Designing a minibinder for ribosomal protein uS7c

A tyrosine on a target helix stands out in this site, with binder phenylalanine, leucine and methionine side chains gathered around it. The target is small ribosomal subunit protein uS7c from Bryopsidales, and the binder is a helical protein of 64 residues.

Target sequence: MSRRKLKKNTSLLSDPIYQSYLIQLLTNHILKKGKKTLAYKIVQKMLHFIDTKTNKQEDPVDIFNKAINNLRPSFEIKTKRIGGAVYKMPIEINYYRSLTLAVQFLLNATYLKTGKLFYVKLATEILEASQNTGAAIRKKDEIHKIAESNVKLKKKKIN

Starting binder: DDDDEEVEIFSAALDALKEYDPDLFRRFLDMLDKAAREGDDDEYDEIFDSMYEAGLEVLREVLQ

Co-folded model of the target and the binder:
């Protein structure tokens, strides 16, 4: 039935609309002010680099989707002030915010890398994240572990 | 061609900021991290655009 990537009846990981949404989300986070053409070029060069690095054995969009799924936190930490004290409180995170935060983890880790073109750094972080490694994954794991620990403690202590 | 040059300039601008004004680069990264944690996606994107523009200014000064 689908017209122009309009079909929606595949699995979540292979959903063409879902895959297209994540690529668009990444592209939108790179540049805005009339530079979306440049952002698209950067993303296309990144995808091509992944394709070359994997010897075209796996669709680079599938690799990117796997990387984002691995980067999604289940919780986030909010700083709250209670009685003048500052607390780090775990908050359950909705699905769409978890995707946005995953893209932001990826981009922040990418800029910290050295010695290569931005799209190469971005592709490298994506490849590492798809294997559950790399700086972006370590950031997610750190936050996720703190949030998960505090959720368990909060439930025990309150009751 | 021209696409490649723009992509290379984008990378050079970000690298120029990191190399020639590392304190400002660190400030931008802290602001990005804060915007991400607070869920302010529009501010995150504005901060990233501003970081790129700052990098372009540094790059222009270096190339003079």
């Amino acid at each position: 039935m689908s017209r122009r990537k309009l079909k929606k009846n595949t699995s979540l990981l292979s959903d063409p609309i879902y895959q297209s949404y994540l690529i668009q989300l990444l592209t939108n986070h790179i540049l805005k002010k009339g530079k979306k053409t440049l952002a698209y070029k950067i993303v296309q060069k990144m995808l091509h680099f992944i394709d070359t690095k994997t010897n075209k054995q796996e669709d680079p969009v599938d690799i990117f989707n796997k990387a984002i799924n691995n980067l999604r936190p289940s919780f986030e930490i909010k700083t709250k002030r209670i009685g003048g004290a500052v607390y780090k409180m775990p908050i359950e995170i909705n699905y769409y915010r978890s995707l946005t935060l995953a893209v932001q983890f990826l981009l922040n880790a990418t800029y910290l890398k050295t010695g290569k073109l931005f799209y190469v750094k971005l592709a490298t972080e994506i490849l590492e994240a798809s294997q559950n490694t790399g700086a972006a994954i370590r950031k997610k794991d750190e936050i996720h572990k703190i949030a998960e620990s505090n959720v368990k403690l909060k439930k025990k202590k309150i009751n | 061609d021209d696409d490649d040059e723009e992509v290379e300039i984008f990378s050079a601008a970000l690298d120029a900021l990191k190399e020639y004004d590392p304190d400002l680069f660190r400030r931008f990264l802290d602001m990005l991290d804060k915007a991400a944690r607070e869920g302010d996606d529009d501010e995150y994107d504005e901060i990233f655009d501003s970081m790129y523009e700052a990098g372009l200014e540094v790059l222009r000064e270096v190339l003079q």

All structures and outcomes here come from prediction, not measurement. Each mutant makes one edit to the binder and is compared with the incumbent, the best design so far, which stays unless a mutant improves on it.

Mutant 1. Problem: Does changing aspartate 45 to asparagine, in helix 3, tend to improve or spoil binding? Solution: It is predicted to do neither. Asn45 still rests against target Lys32, but the salt bridge to that lysine and the packing with target His29 go, as does binder Asp41's hydrogen bond to target Gln104. These contacts appear dispensable.

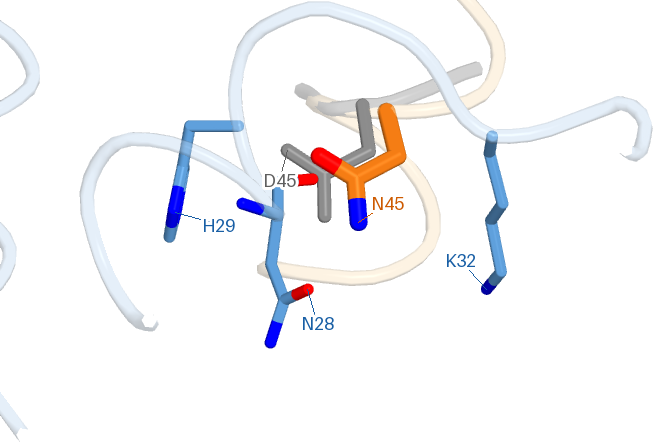
Aspartate 45 (gray) to asparagine (orange), with target Asn28, His29 and Lys32 in blue. The close-ups each come from a single predicted structure, whose polar contacts are dashed; a bond that most other predictions lack is treated as absent in the text.

Mutant 2. Problem: In which direction does tyrosine 44 to lysine, in helix 3, shift affinity? Solution: Downward; predicted affinity drops. Tyr44 lies against target Gln104 and hydrogen-bonds to target Asn108. Lysine keeps the packing but bonds to the backbone of target His29 instead, apparently a poor exchange for the ring and its hydroxyl.

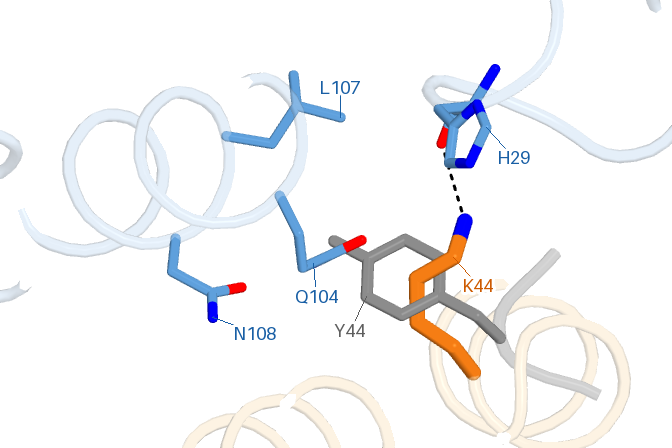
Tyrosine 44 to lysine, with target His29, Gln104, Leu107 and Asn108.

Mutant 3. Problem: Is the aspartate 45 to serine mutant predicted to be the better binder? Solution: No, it is predicted comparable. Serine touches target Lys32 without the salt bridge or the contact with target His29, while binder Tyr52 gains target Leu38. As with asparagine, the charge seems optional.

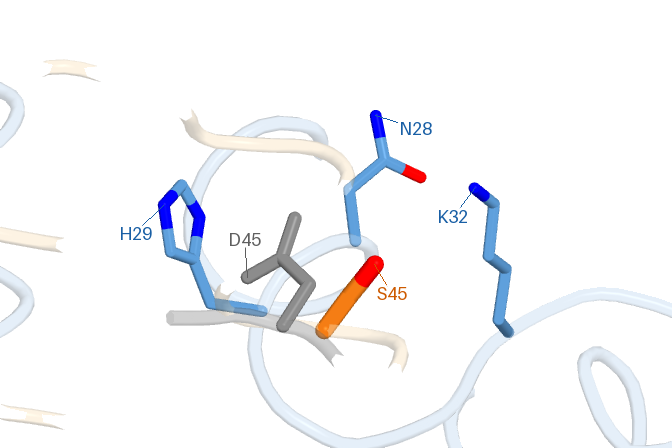
Aspartate 45 to serine, with target Asn28, His29 and Lys32.

Mutant 4. Problem: Does aspartate 49 to arginine, in helix 3, tend to improve or spoil binding? Solution: It is predicted to spoil it. Contact with target Lys33 survives, but the hydrogen bond to the backbone of target Lys32 disappears, and binder Tyr52 parts from target Lys35. A long cation is probably unwelcome beside this lysine-rich loop.

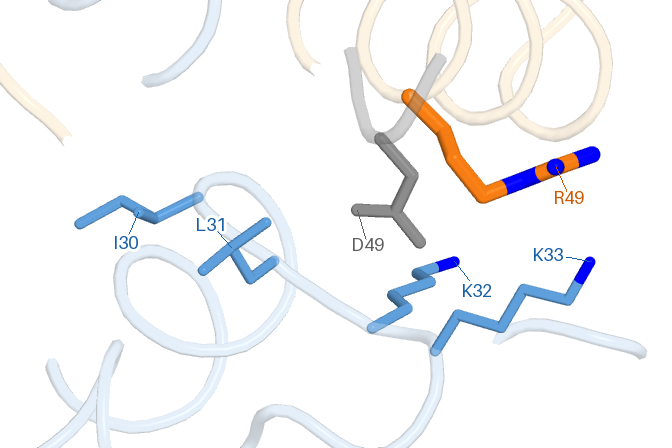
Aspartate 49 to arginine, with target Leu31, Lys32 and Lys33.

Mutant 5. Problem: Which way does lysine 18 to glutamate, in helix 1, move affinity? Solution: Downward; affinity is expected to fall. Lys18 hydrogen-bonds to the backbone of target Lys113 and leans on target Thr114, whereas glutamate only grazes target Tyr111. A carboxylate cannot donate a hydrogen bond to a backbone carbonyl, which may explain the loss.

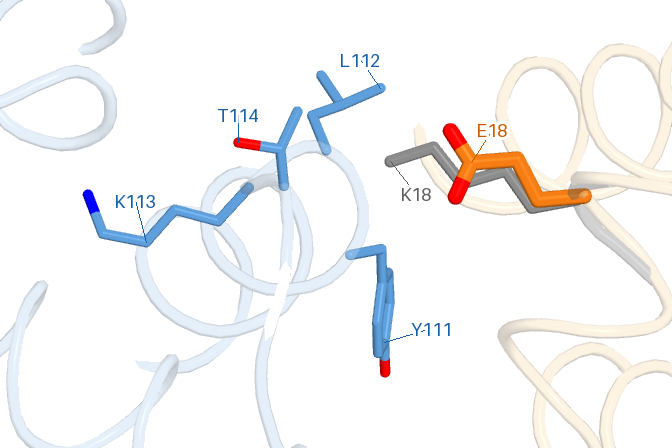
Lysine 18 to glutamate, with target Tyr111, Lys113 and Thr114.

Mutant 6. Problem: Is arginine 37 to leucine, in helix 2, predicted to give the better binder? Solution: Yes, it is predicted far better and becomes the incumbent. Leu37 keeps the hydrogen bond from its backbone to target Arg97 and adds packing against target Phe105 and Ile143. Binder Tyr44 also settles against target Asn108. Leucine likely suits this hydrophobic patch, and removing a positive charge near target Arg97 and Lys139 may help.

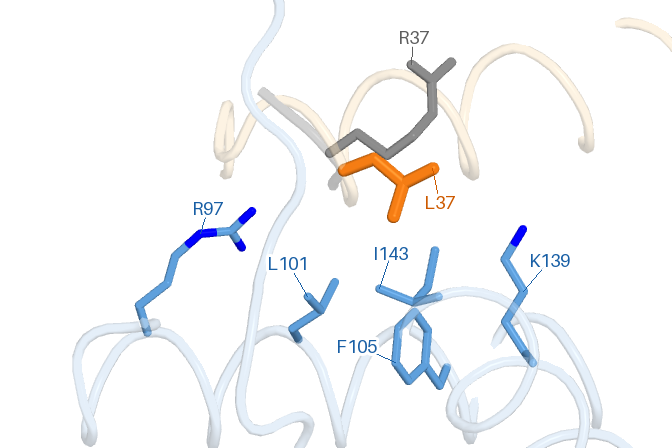
Arginine 37 to leucine, with target Arg97, Phe105, Lys139 and Ile143.

Mutant 7. Problem: Does phenylalanine 25 to tryptophan, in helix 2, help or harm binding? Solution: Neither, by prediction, so Phe25 stays. The larger ring trades target Tyr111 for Leu112. Binder Phe10 loses target Ile30, and binder Lys18 loses its hydrogen bonds to the target backbone at Tyr111 and Lys113. The contacts do not explain why these losses are tolerated.

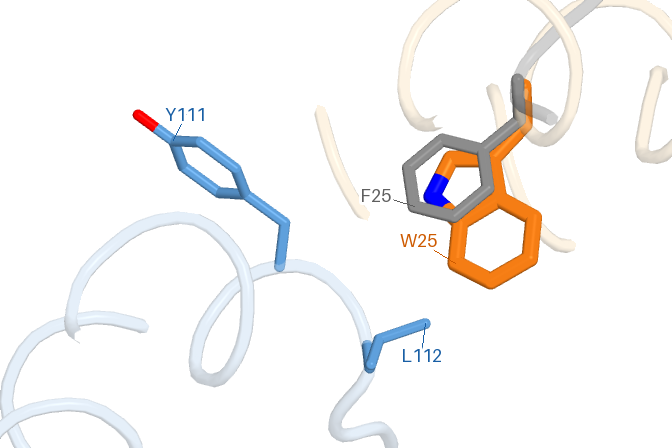
Phenylalanine 25 to tryptophan, with target Tyr111 and Leu112.

Mutant 8. Problem: In which direction does aspartate 49 to serine shift affinity? Solution: Neither; predicted affinity is about unchanged. In this incumbent Asp49 merely rests on target Lys33, and serine makes no lasting contact. Since the acid can go, arginine's earlier penalty probably reflects its own charge or bulk.

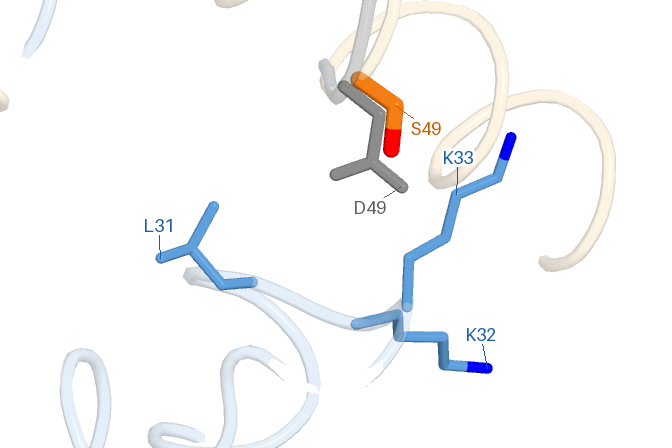
Aspartate 49 to serine, with target Leu31, Lys32 and Lys33.

Mutant 9. Problem: Is the leucine 37 to glutamate mutant predicted to bind better? Solution: No, it is predicted far worse, and Leu37 stays. Glutamate forms a salt bridge with target Lys139 but gives up the packing against target Phe105 and Ile143 and the backbone hydrogen bond to target Arg97. With both arginine and glutamate far behind leucine, nonpolar contact seems to be what this spot rewards.

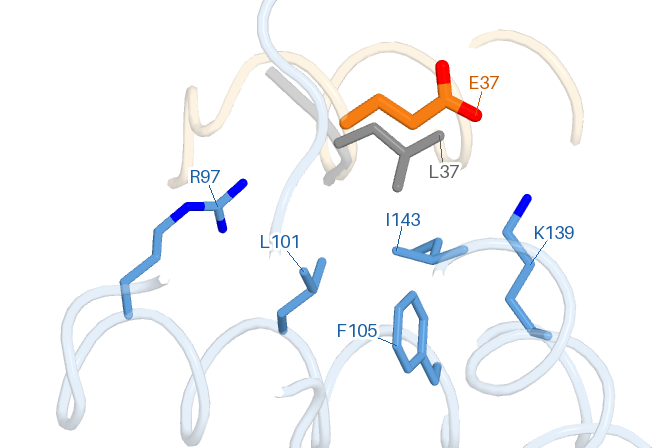
Leucine 37 to glutamate, with target Arg97, Phe105, Lys139 and Ile143.

Mutant 10. Problem: Does phenylalanine 48 to methionine, in helix 3, tend to improve or spoil binding? Solution: It is predicted to improve it, so Met48 joins Leu37 in the incumbent. Methionine keeps target Tyr111 but lets go of target Ile30. Binder Asp45 gains a hydrogen bond to target His29, and binder Asp49 gains one to the backbone of target Lys32, while binder Tyr44 loses its packing against that histidine. The flexible side chain may let the helix seat more comfortably.

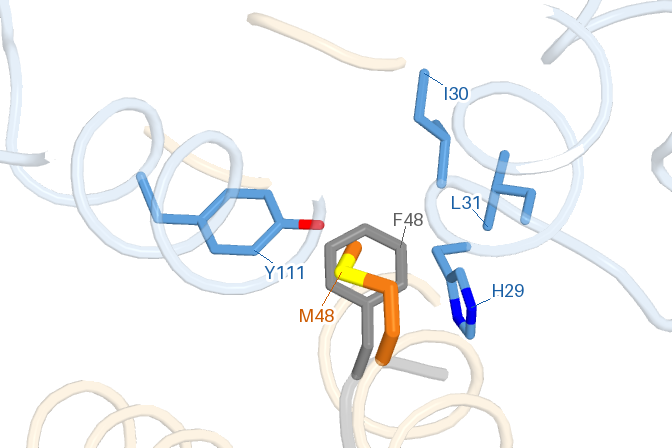
Phenylalanine 48 to methionine, with target His29, Ile30, Leu31 and Tyr111.

Mutant 11. Problem: Which way does lysine 18 to arginine move affinity? Solution: Neither way; modelled affinity holds, and Lys18 stays. Both side chains hydrogen-bond to the target backbone at Tyr111 and Lys113, and both sit near the like charge of target Lys121. Arginine also touches target Thr114. Either long donor appears to serve where glutamate does not.

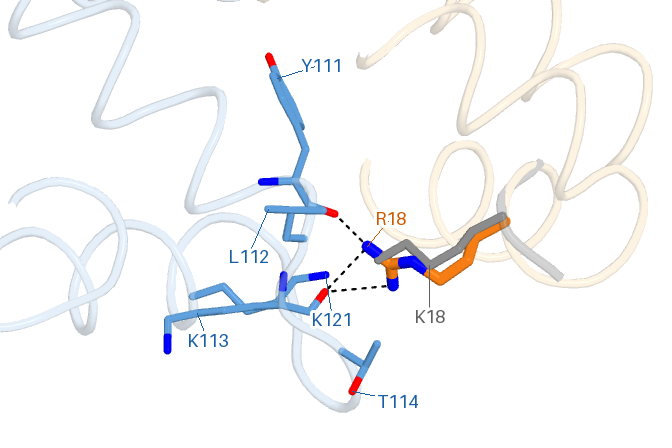
Lysine 18 to arginine, with target Tyr111, Lys113, Thr114 and Lys121.

Mutant 12. Problem: Is aspartate 3 to valine, in helix 1, predicted to give the better binder? Solution: No, a comparable one is predicted. In the incumbent, Asp3 only brushes target Lys41. Valine sits more firmly against it, but packing so near the binder's end apparently adds little.

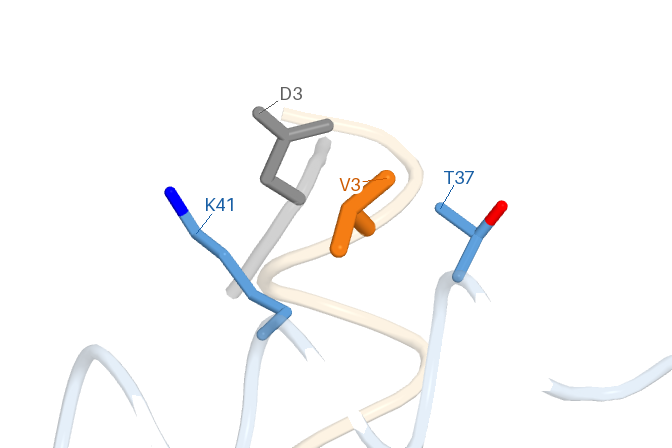
Aspartate 3 to valine, with target Thr37 and Lys41.

Mutant 13. Problem: Does glutamate 53 to lysine, in helix 3, strengthen or weaken binding? Solution: The prediction suggests neither. Glu53 hardly reaches target Lys35, and lysine finds no stable partner. Binder Asp49 loses its bond to the backbone of target Lys32 without evident cost. Position 53 is probably too peripheral for its charge to matter.

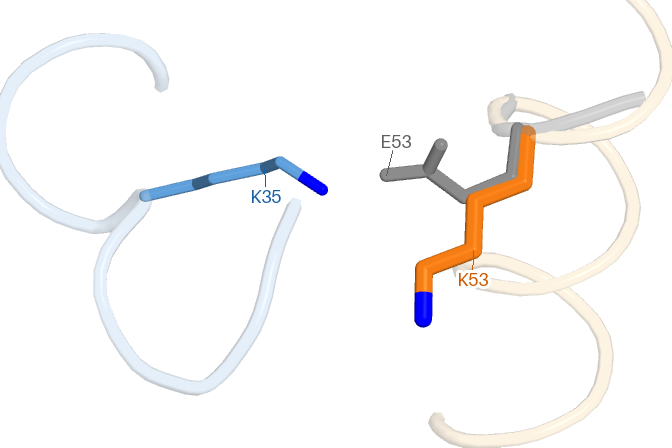
Glutamate 53 to lysine, with target Lys35.

Mutant 14. Problem: In which direction does valine 7 to glutamine, in helix 1, shift affinity? Solution: Downward; computed affinity drops. Val7 nestles among target Lys41, Ile42, Lys45 and Tyr119. Glutamine retains only Ile42 and Lys45 of these, and binder Phe10 loses target Ile30. A compact nonpolar side chain seems to fit better than a longer polar one.

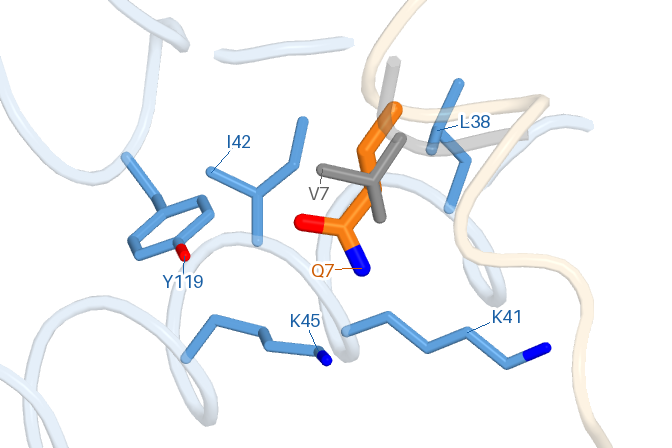
Valine 7 to glutamine, with target Lys41, Ile42, Lys45 and Tyr119.

Mutant 15. Problem: Is aspartate 15 to glutamine, in helix 1, predicted to give the better binder? Solution: No, it is predicted about equal. The salt bridge with target Lys121 gives way to a glancing contact with target Gly115. The ion pair may contribute little, as is common where water competes for the charges.

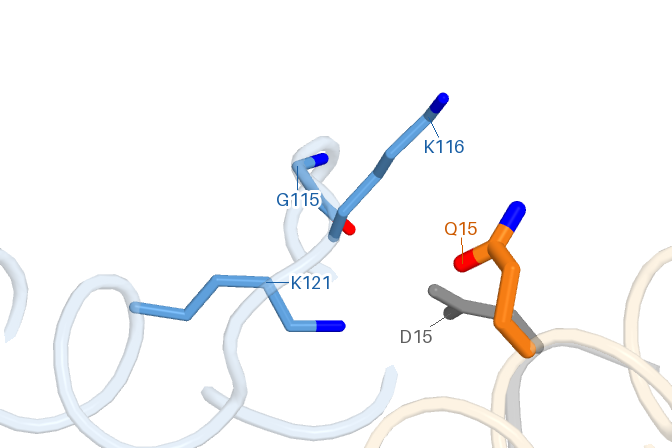
Aspartate 15 to glutamine, with target Gly115, Lys116 and Lys121.

Mutant 16. Problem: Does glutamate 46 to glutamine, in helix 3, tend to improve or spoil binding? Solution: It is expected to do neither. Glu46 just skims target Lys33, and glutamine has no persistent contact, so there is presumably little to lose.

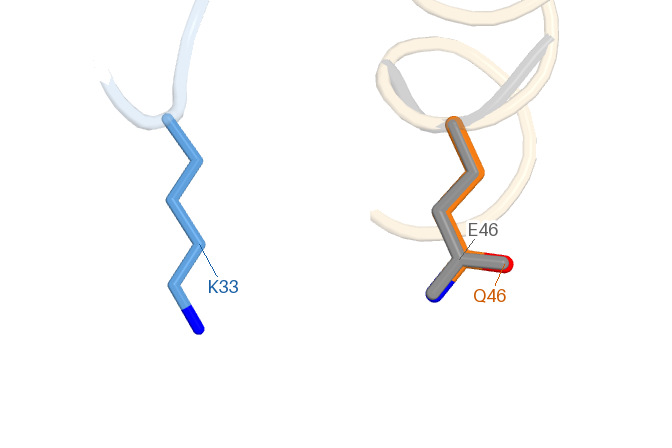
Glutamate 46 to glutamine, with target Lys33.

The best design overall is mutant 10, which carries arginine 37 to leucine and phenylalanine 48 to methionine. It is predicted to bind far better than the start, and its interface is modelled with confidence.

Final binder: DDDDEEVEIFSAALDALKEYDPDLFRRFLDMLDKAALEGDDDEYDEIMDSMYEAGLEVLREVLQ

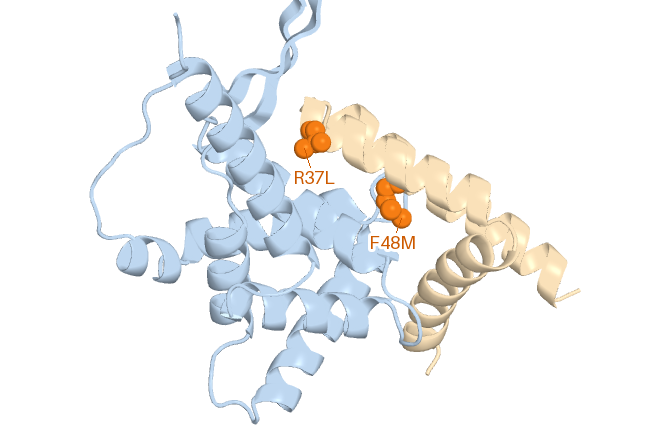
The final complex, with the target pale blue, the binder pale orange, and the changed binder side chains Leu37 and Met48 as orange spheres.

The predictions favor well-fitted nonpolar side chains against this target, despite its many lysines. The clearest preference is for leucine at binder position 37, against target Phe105. They also favor flexible methionine at 48 beside target Tyr111, compact valine at 7 against target Ile42 and Tyr119, tyrosine at 44 reaching target Gln104 and Asn108, and lysine or arginine at 18 to bond with the target backbone. Binder Phe10, Leu14, Leu29, Leu32, Met51 and Tyr52 supply further modelled packing, though no mutant tests them.

The predictions disfavor charged residues at binder position 37, glutamine at 7, glutamate at 18, lysine at 44 and arginine at 49. Edits at 3, 25, 46 and 53 change little, and the salt bridge at either 15 or 45 can be spared. Above all, they argue against trading the hydrophobic contact at 37 for an ion pair.